Side-chain replacements in a minibinder against a Nisaea SCP2 domain-containing protein

The target, an SCP2 domain-containing protein from Nisaea: MFECLTEAVTARPHLRHIGRYMRSSFLLEVGETLYHVTVENGAVAAVETGPFKMRSWDFAIRAPKEVWEFFWSDAPPPGYQDLFAMTRYRHASLEGNTAPLLHNLRYVKELLALPRTLRQEAGS

The starting minibinder, 67 residues long: QPYFDVNNEESIRDFKGMVGFLMEKYGGSFDKIPANIVQVFKDQFTPEDFEKALPIVLKRLEENKNQ

Predicted starting complex, target first:
Amino acid sequence: MFECLTEAVTARPHLRHIGRYMRSSFLLEVGETLYHVTVENGAVAAVETGPFKMRSWDFAIRAPKEVWEFFWSDAPPPGYQDLFAMTRYRHASLEGNTAPLLHNLRYVKELLALPRTLRQEAGS
Amino acid sequence: QPYFDVNNEESIRDFKGMVGFLMEKYGGSFDKIPANIVQVFKDQFTPEDFEKALPIVLKRLEENKNQ
């Protein structure tokens, strides 16, 4: 799932450049699995799996595993192609202090899509 | 800071997503979004591009309601 983010971003200097001003932490919920992601100047400095005690984050993106699998497919169904489509149709929730997300939206959307990209690269 | 371009369709789609999300959060209209939050995405345009992009996005959001 999102265990790959640190290595994937390290391999993609353009992506690190897009997020170079981002310094934030956020939570990703994929069904029962929680990921705490720390971003420092466009690098994913840490990805830690839950459960957590007394951890904080700026914002959280939560969805069932099935929603993420639709999102990561080669041709996502209507309502699953993009973060804001998923929140509009209540497939996912976006919670907390969203300012870092909004300032760095392209970067964060690329991070969320990395499992799709990596699956496609492995399939070739 | 990265900057949105009114002539880039990905920029318009992202801006539409942000505005739609914030309007739903703050009571269904753009004018109810707190000014400090609006400033976050204003800073990602030139003033000229923001003035052009906002009507486009609001029109697209209104069209989506009718579907």

The site was mostly helical, with a hydrophobic patch formed by target F84, L94, L102 and L105. From binder helix 1, M18 and F21 lay on this patch, while E10 and D14 formed salt bridges with target R106 and K109, respectively. From binder helix 2, V40 and Q44 met target L102 and H103. All structures and changes in binding described here were computed, and none was checked by experiment.

The first mutant, D14W, weakened the modelled interaction. The aspartate had rested against target L105 while pairing with K109. Tryptophan is bulky and cannot make that salt bridge, a likely cost, though the mutant could not be placed reliably. The starting design remained the incumbent, the best so far.

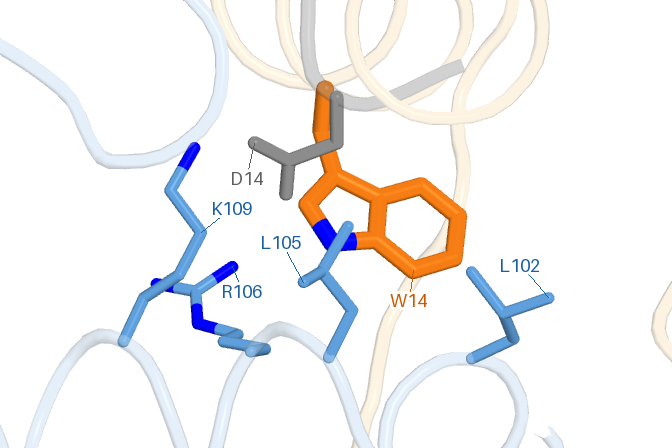
D14W laid onto the earlier pose near target L105, R106 and K109, with the old side chain gray, the new one orange and target residues blue. In every panel, a dashed line is a polar contact in that particular model; the description keeps to bonds found in a majority of the models.

F21W with E24Y, both in helix 1, also gave a weaker modelled interaction. Binder F21 had lain against target F84 and L94, whereas E24 only grazed target R88. The larger rings may have crowded the interface, but the pose was uncertain and their effects could not be separated.

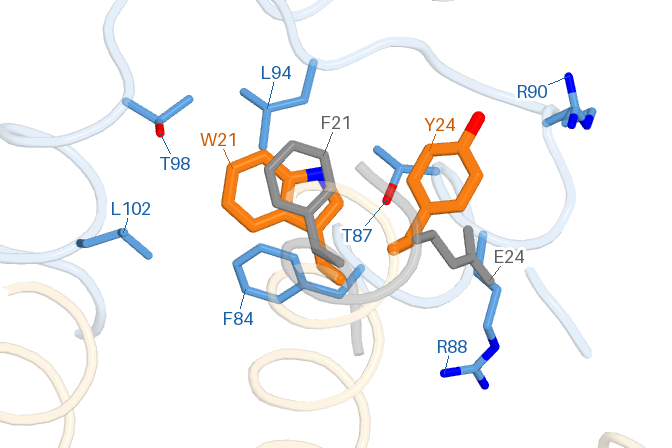
F21W and E24Y with target F84, R88, R90 and L94.

Next came F4Y in the N-terminal loop and I37L in helix 2, and the modelled interaction became far stronger. Neither original residue had held a consistent contact. Now the tyrosine brushed target L105 and the leucine settled against target A99, perhaps because branching farther from the backbone improved its reach. Both replacements were carried forward.

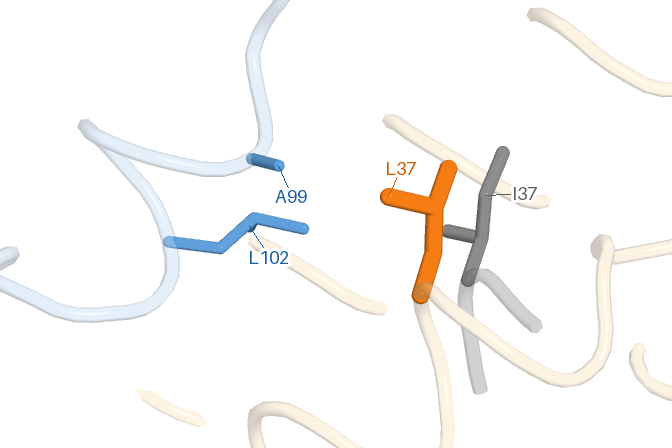
I37L beside target A99 and L102.

With F41W in helix 2, the modelled interaction was far weaker than the new incumbent's. The phenylalanine had leaned on target L102. No dependable pose emerged for the mutant, so lack of room for the larger indole was only an inference.

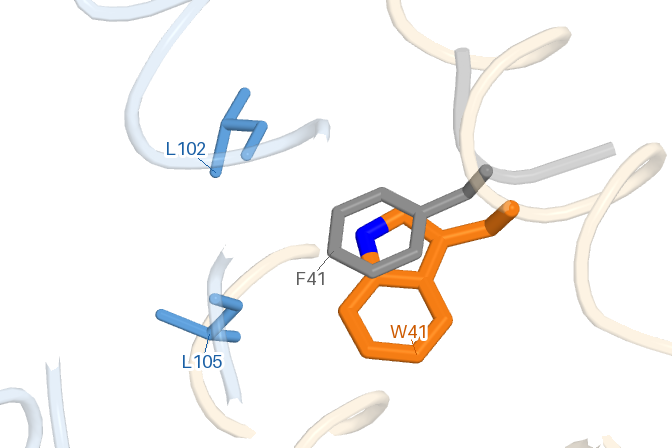
F41W beside target L102 and L105.

D14E weakened the modelled interaction sharply. In the incumbent, binder D14 touched target L105 and bridged to both R106 and K109. Glutamate kept the charge and added one methylene, yet left the binding arrangement uncertain, suggesting that the length of the acid mattered here.

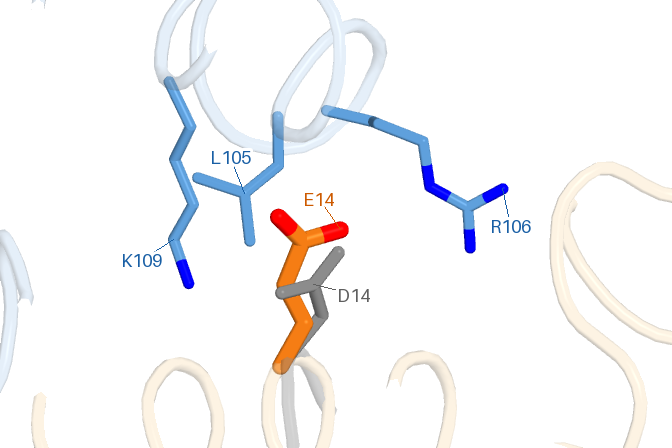
D14E laid onto the earlier pose, with target L105, R106 and K109.

The helix 2 replacement Q44S made the modelled interaction weaker. Glutamine had hydrogen-bonded to the backbone of target L102 and lain against H103; serine, presumably too short, did neither. The salt bridge from binder E10 to target R106 disappeared as well.

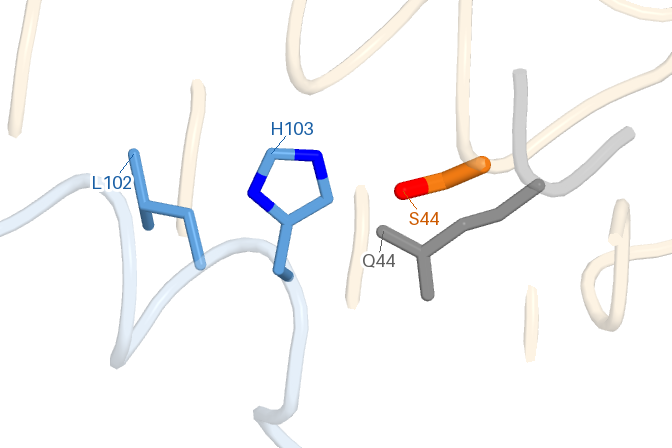
Q44S with target L102 and H103.

Combining D14T with V40I produced a far weaker modelled interaction, with no trustworthy pose. Threonine removed the charge that had paired with target R106 and K109, and isoleucine added bulk where valine had fitted against target L102 and H103. Either could have been responsible.

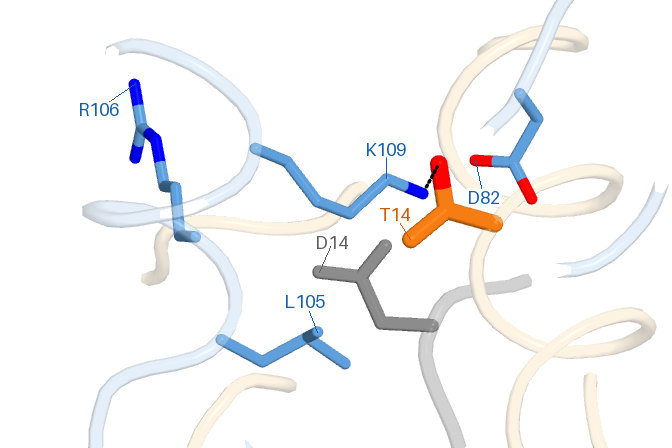
D14T among target D82, L105, R106 and K109.

F41L strengthened the modelled interaction greatly, and this mutant became the incumbent. Unlike the phenylalanine on target L102, the leucine made no lasting target contact. Binder Y4 came to rest on target R106, while binder E10 lost its salt bridge and Q44 its contacts with target L102 and H103. These changes did not readily explain the gain. Given the tryptophan result, a smaller side chain here may have let the binder seat better.

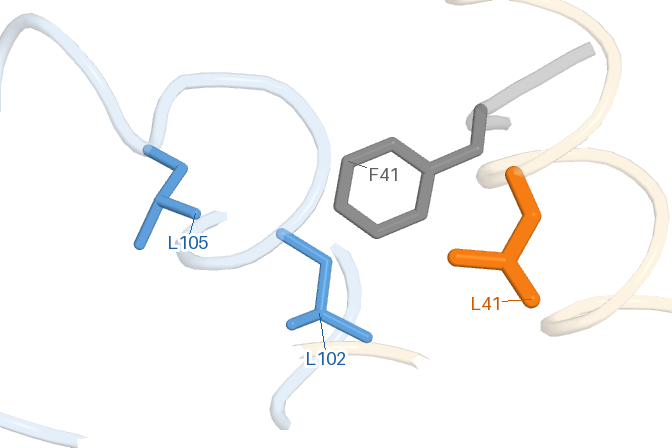
F41L beside target L102 and L105.

L22T and K25Q together in helix 1 left the modelled interaction about the same and were not kept. Threonine only skimmed target L102, where leucine had packed, and glutamine gave up the lysine's hydrogen bond to the backbone of target G96. Binder M18 and F21 lost touch with target F84 and T98, respectively. New contacts from binder Q1 to target H103, N104 and R106 may have compensated.

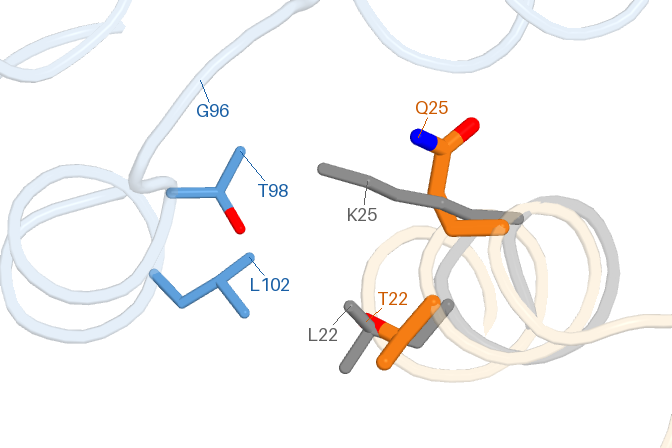
L22T and K25Q with target G96, T98 and L102.

After L37V, the modelled interaction was much weaker. Valine lost the leucine's contact with target A99, and binder Y4 came off target R106, although binder Q44 regained its hydrogen bond. Like the original isoleucine, valine branches at the beta carbon, and neither engaged the target, which suggested that leucine's shape suited this position.

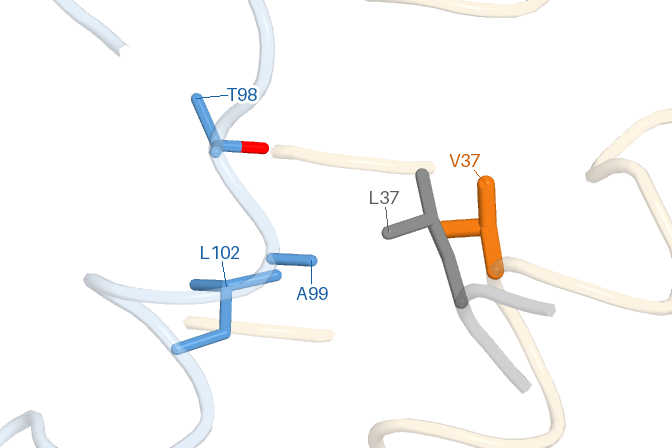
L37V near target T98, A99 and L102.

A mutant carrying Y4W in the loop and G17V in helix 1 showed a far weaker modelled interaction. The tyrosine had lain against target R106, and the glycine had just reached target F84. Both replacements added bulk and might have obstructed close approach, but there was no reliable pose to check this against.

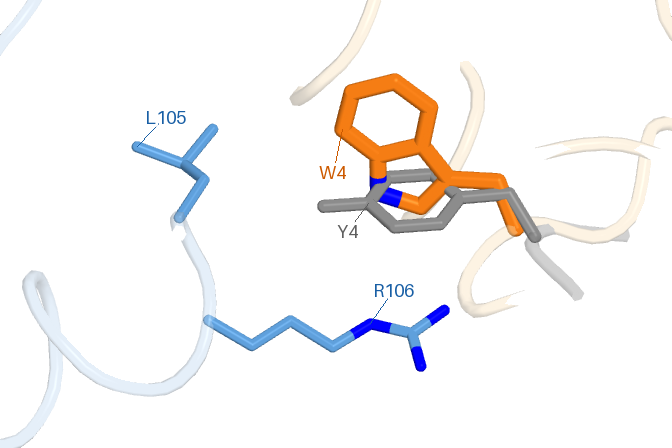
Y4W laid onto the earlier pose, beside target L105 and R106.

In helix 3, N64I made no appreciable difference to the modelled interaction, so the incumbent stayed. Asparagine had packed against target R88, which isoleucine only grazed, while binder Q44 recovered its hydrogen bond to target L102. A hydrophobic side chain seemed to offer the arginine little.

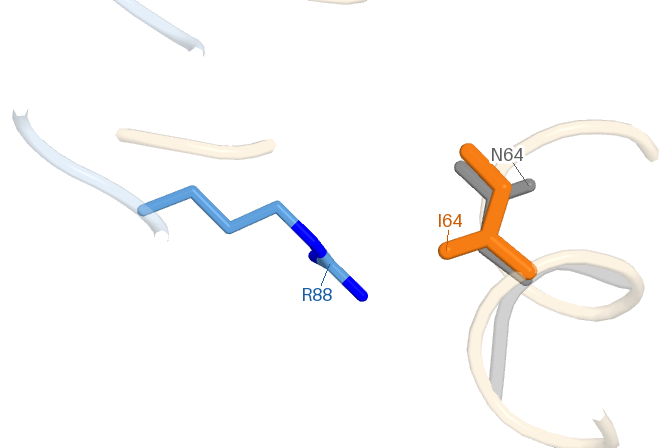
N64I beside target R88.

Pairing Y3P with N64E made the modelled interaction stronger, and both passed into the incumbent. Glutamate kept the packing against target R88 and added a salt bridge to it. Proline, like the tyrosine before it, merely brushed target R106, but it may have ordered the loop: binder Q1 now met target I18, and binder P2 made a backbone hydrogen bond to target R106. Binder Q44 also regained its hydrogen bond. Neither replacement could be credited alone.

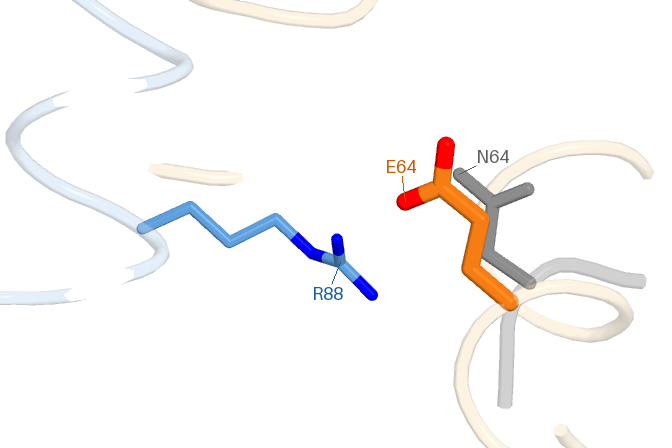
N64E beside target R88.

The modelled interaction weakened with Y4F and E62K. Phenylalanine still lay against target R106, and binder position 62 in helix 3 had no persistent contact before or after. However, binder Q1 and P2 lost their hold on target I18 and R106. The tyrosine hydroxyl may have helped position the loop, though the charge reversal could also have been unfavorable near a basic site.

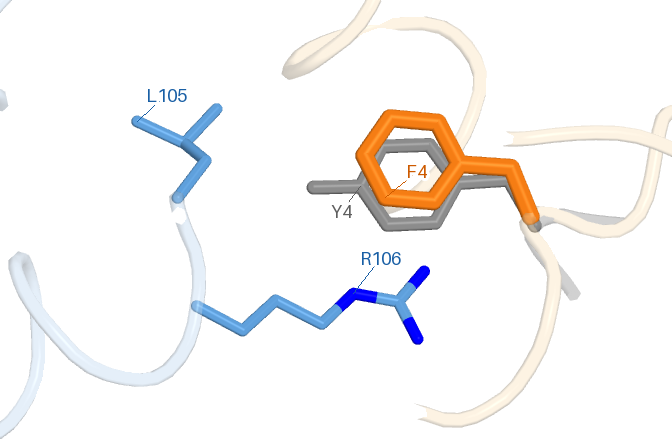
Y4F with target L105 and R106.

V40E left the modelled interaction far weaker. Glutamate touched target A99 and H103 and hydrogen-bonded to the histidine, but abandoned the valine's contact with target L102. The new bond probably could not repay the lost hydrophobic packing and the cost of partly burying a charge.

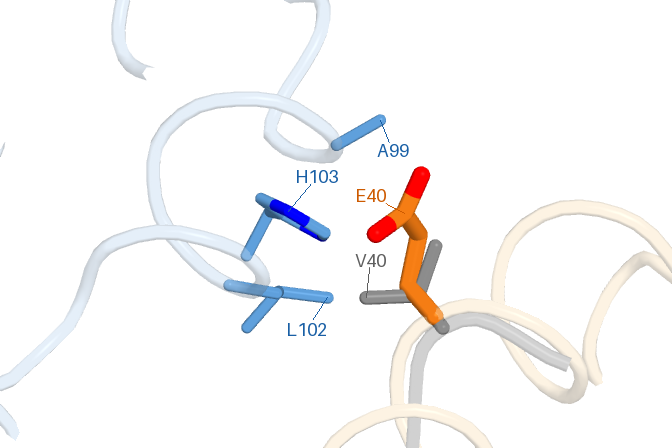
V40E with target A99, L102 and H103.

When F21L was combined with E64D, the modelled interaction became much weaker. Leucine retained target F84 and L94 but lost T98, while aspartate preserved both the packing and the salt bridge with target R88. One like-charge pairing appeared, binder K16 near target R88, as another vanished, binder D14 near target D82. Loss of the broad aromatic ring was a plausible cause, although it was not isolated.

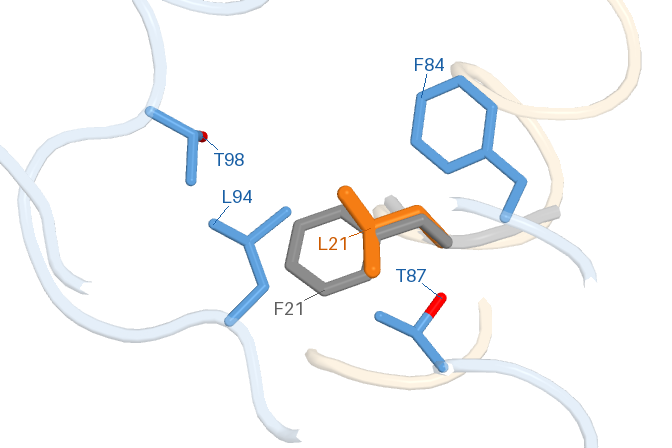
F21L among target F84, T87, L94 and T98.

F21L with V40L likewise weakened the modelled interaction greatly. This time binder L21 kept target L94 and T98 but lost F84. Binder L40 added target A99 to the valine's contacts, while binder L37 lost it, as though displaced. In both F21L mutants, leucine covered only part of the surface that phenylalanine had spanned.

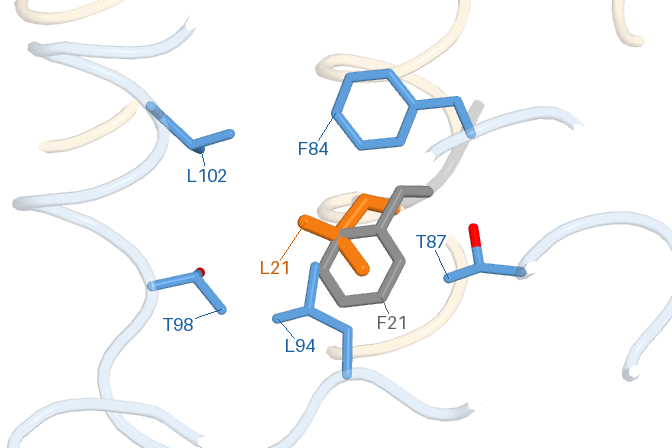
F21L with target F84, L94, T98 and L102.

Y4F and E64N, which restored two starting residues, gave a weaker modelled interaction. Phenylalanine only skimmed target L105 and R106, and asparagine grazed target R88 without a salt bridge. The binder's Q1 and P2 contacts vanished, as in the other Y4F mutant, again suggesting that tyrosine supported the loop, though the lost charge pair may have mattered too.

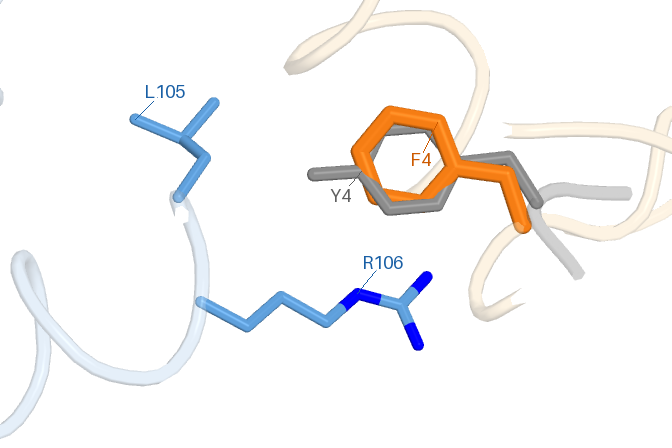
Y4F beside target L105 and R106.

The best design overall carried Y3P, F4Y, I37L, F41L and N64E. Its interface was predicted with confidence, and its modelled interaction was far stronger than that of the start.

Its sequence: QPPYDVNNEESIRDFKGMVGFLMEKYGGSFDKIPANLVQVLKDQFTPEDFEKALPIVLKRLEEEKNQ

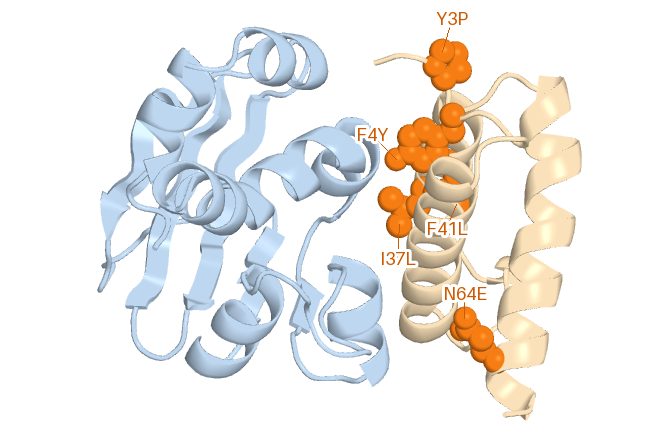
The whole final complex, with the target pale blue, the binder pale orange and side chains that differ from the start as orange spheres.

The predictions favored a binder that covered the target's hydrophobic patch with closely sized side chains. In helix 1, M18, F21 and L22 together covered target F84, L94, T98, L102 and L105. Phenylalanine appeared best at 21, although its alternatives always came with a second replacement. In helix 2, the preferences were leucine at 37 to reach target A99, a small nonpolar valine at 40 against target L102 and H103, and leucine over an aromatic ring at 41. Glutamine at 44 was long enough to bond to the target backbone.

Around that patch, the predictions favored partners for the target's basic residues: a short aspartate at binder position 14 for K109 and, on the evidence of paired replacements, glutamate at 64 for R88 and tyrosine at 4, following proline at 3, for R106. They argued against lengthening or neutralizing binder D14, placing a beta-branched residue at 37, adding an acid or probably bulk at 40, enlarging 41 and shortening 44.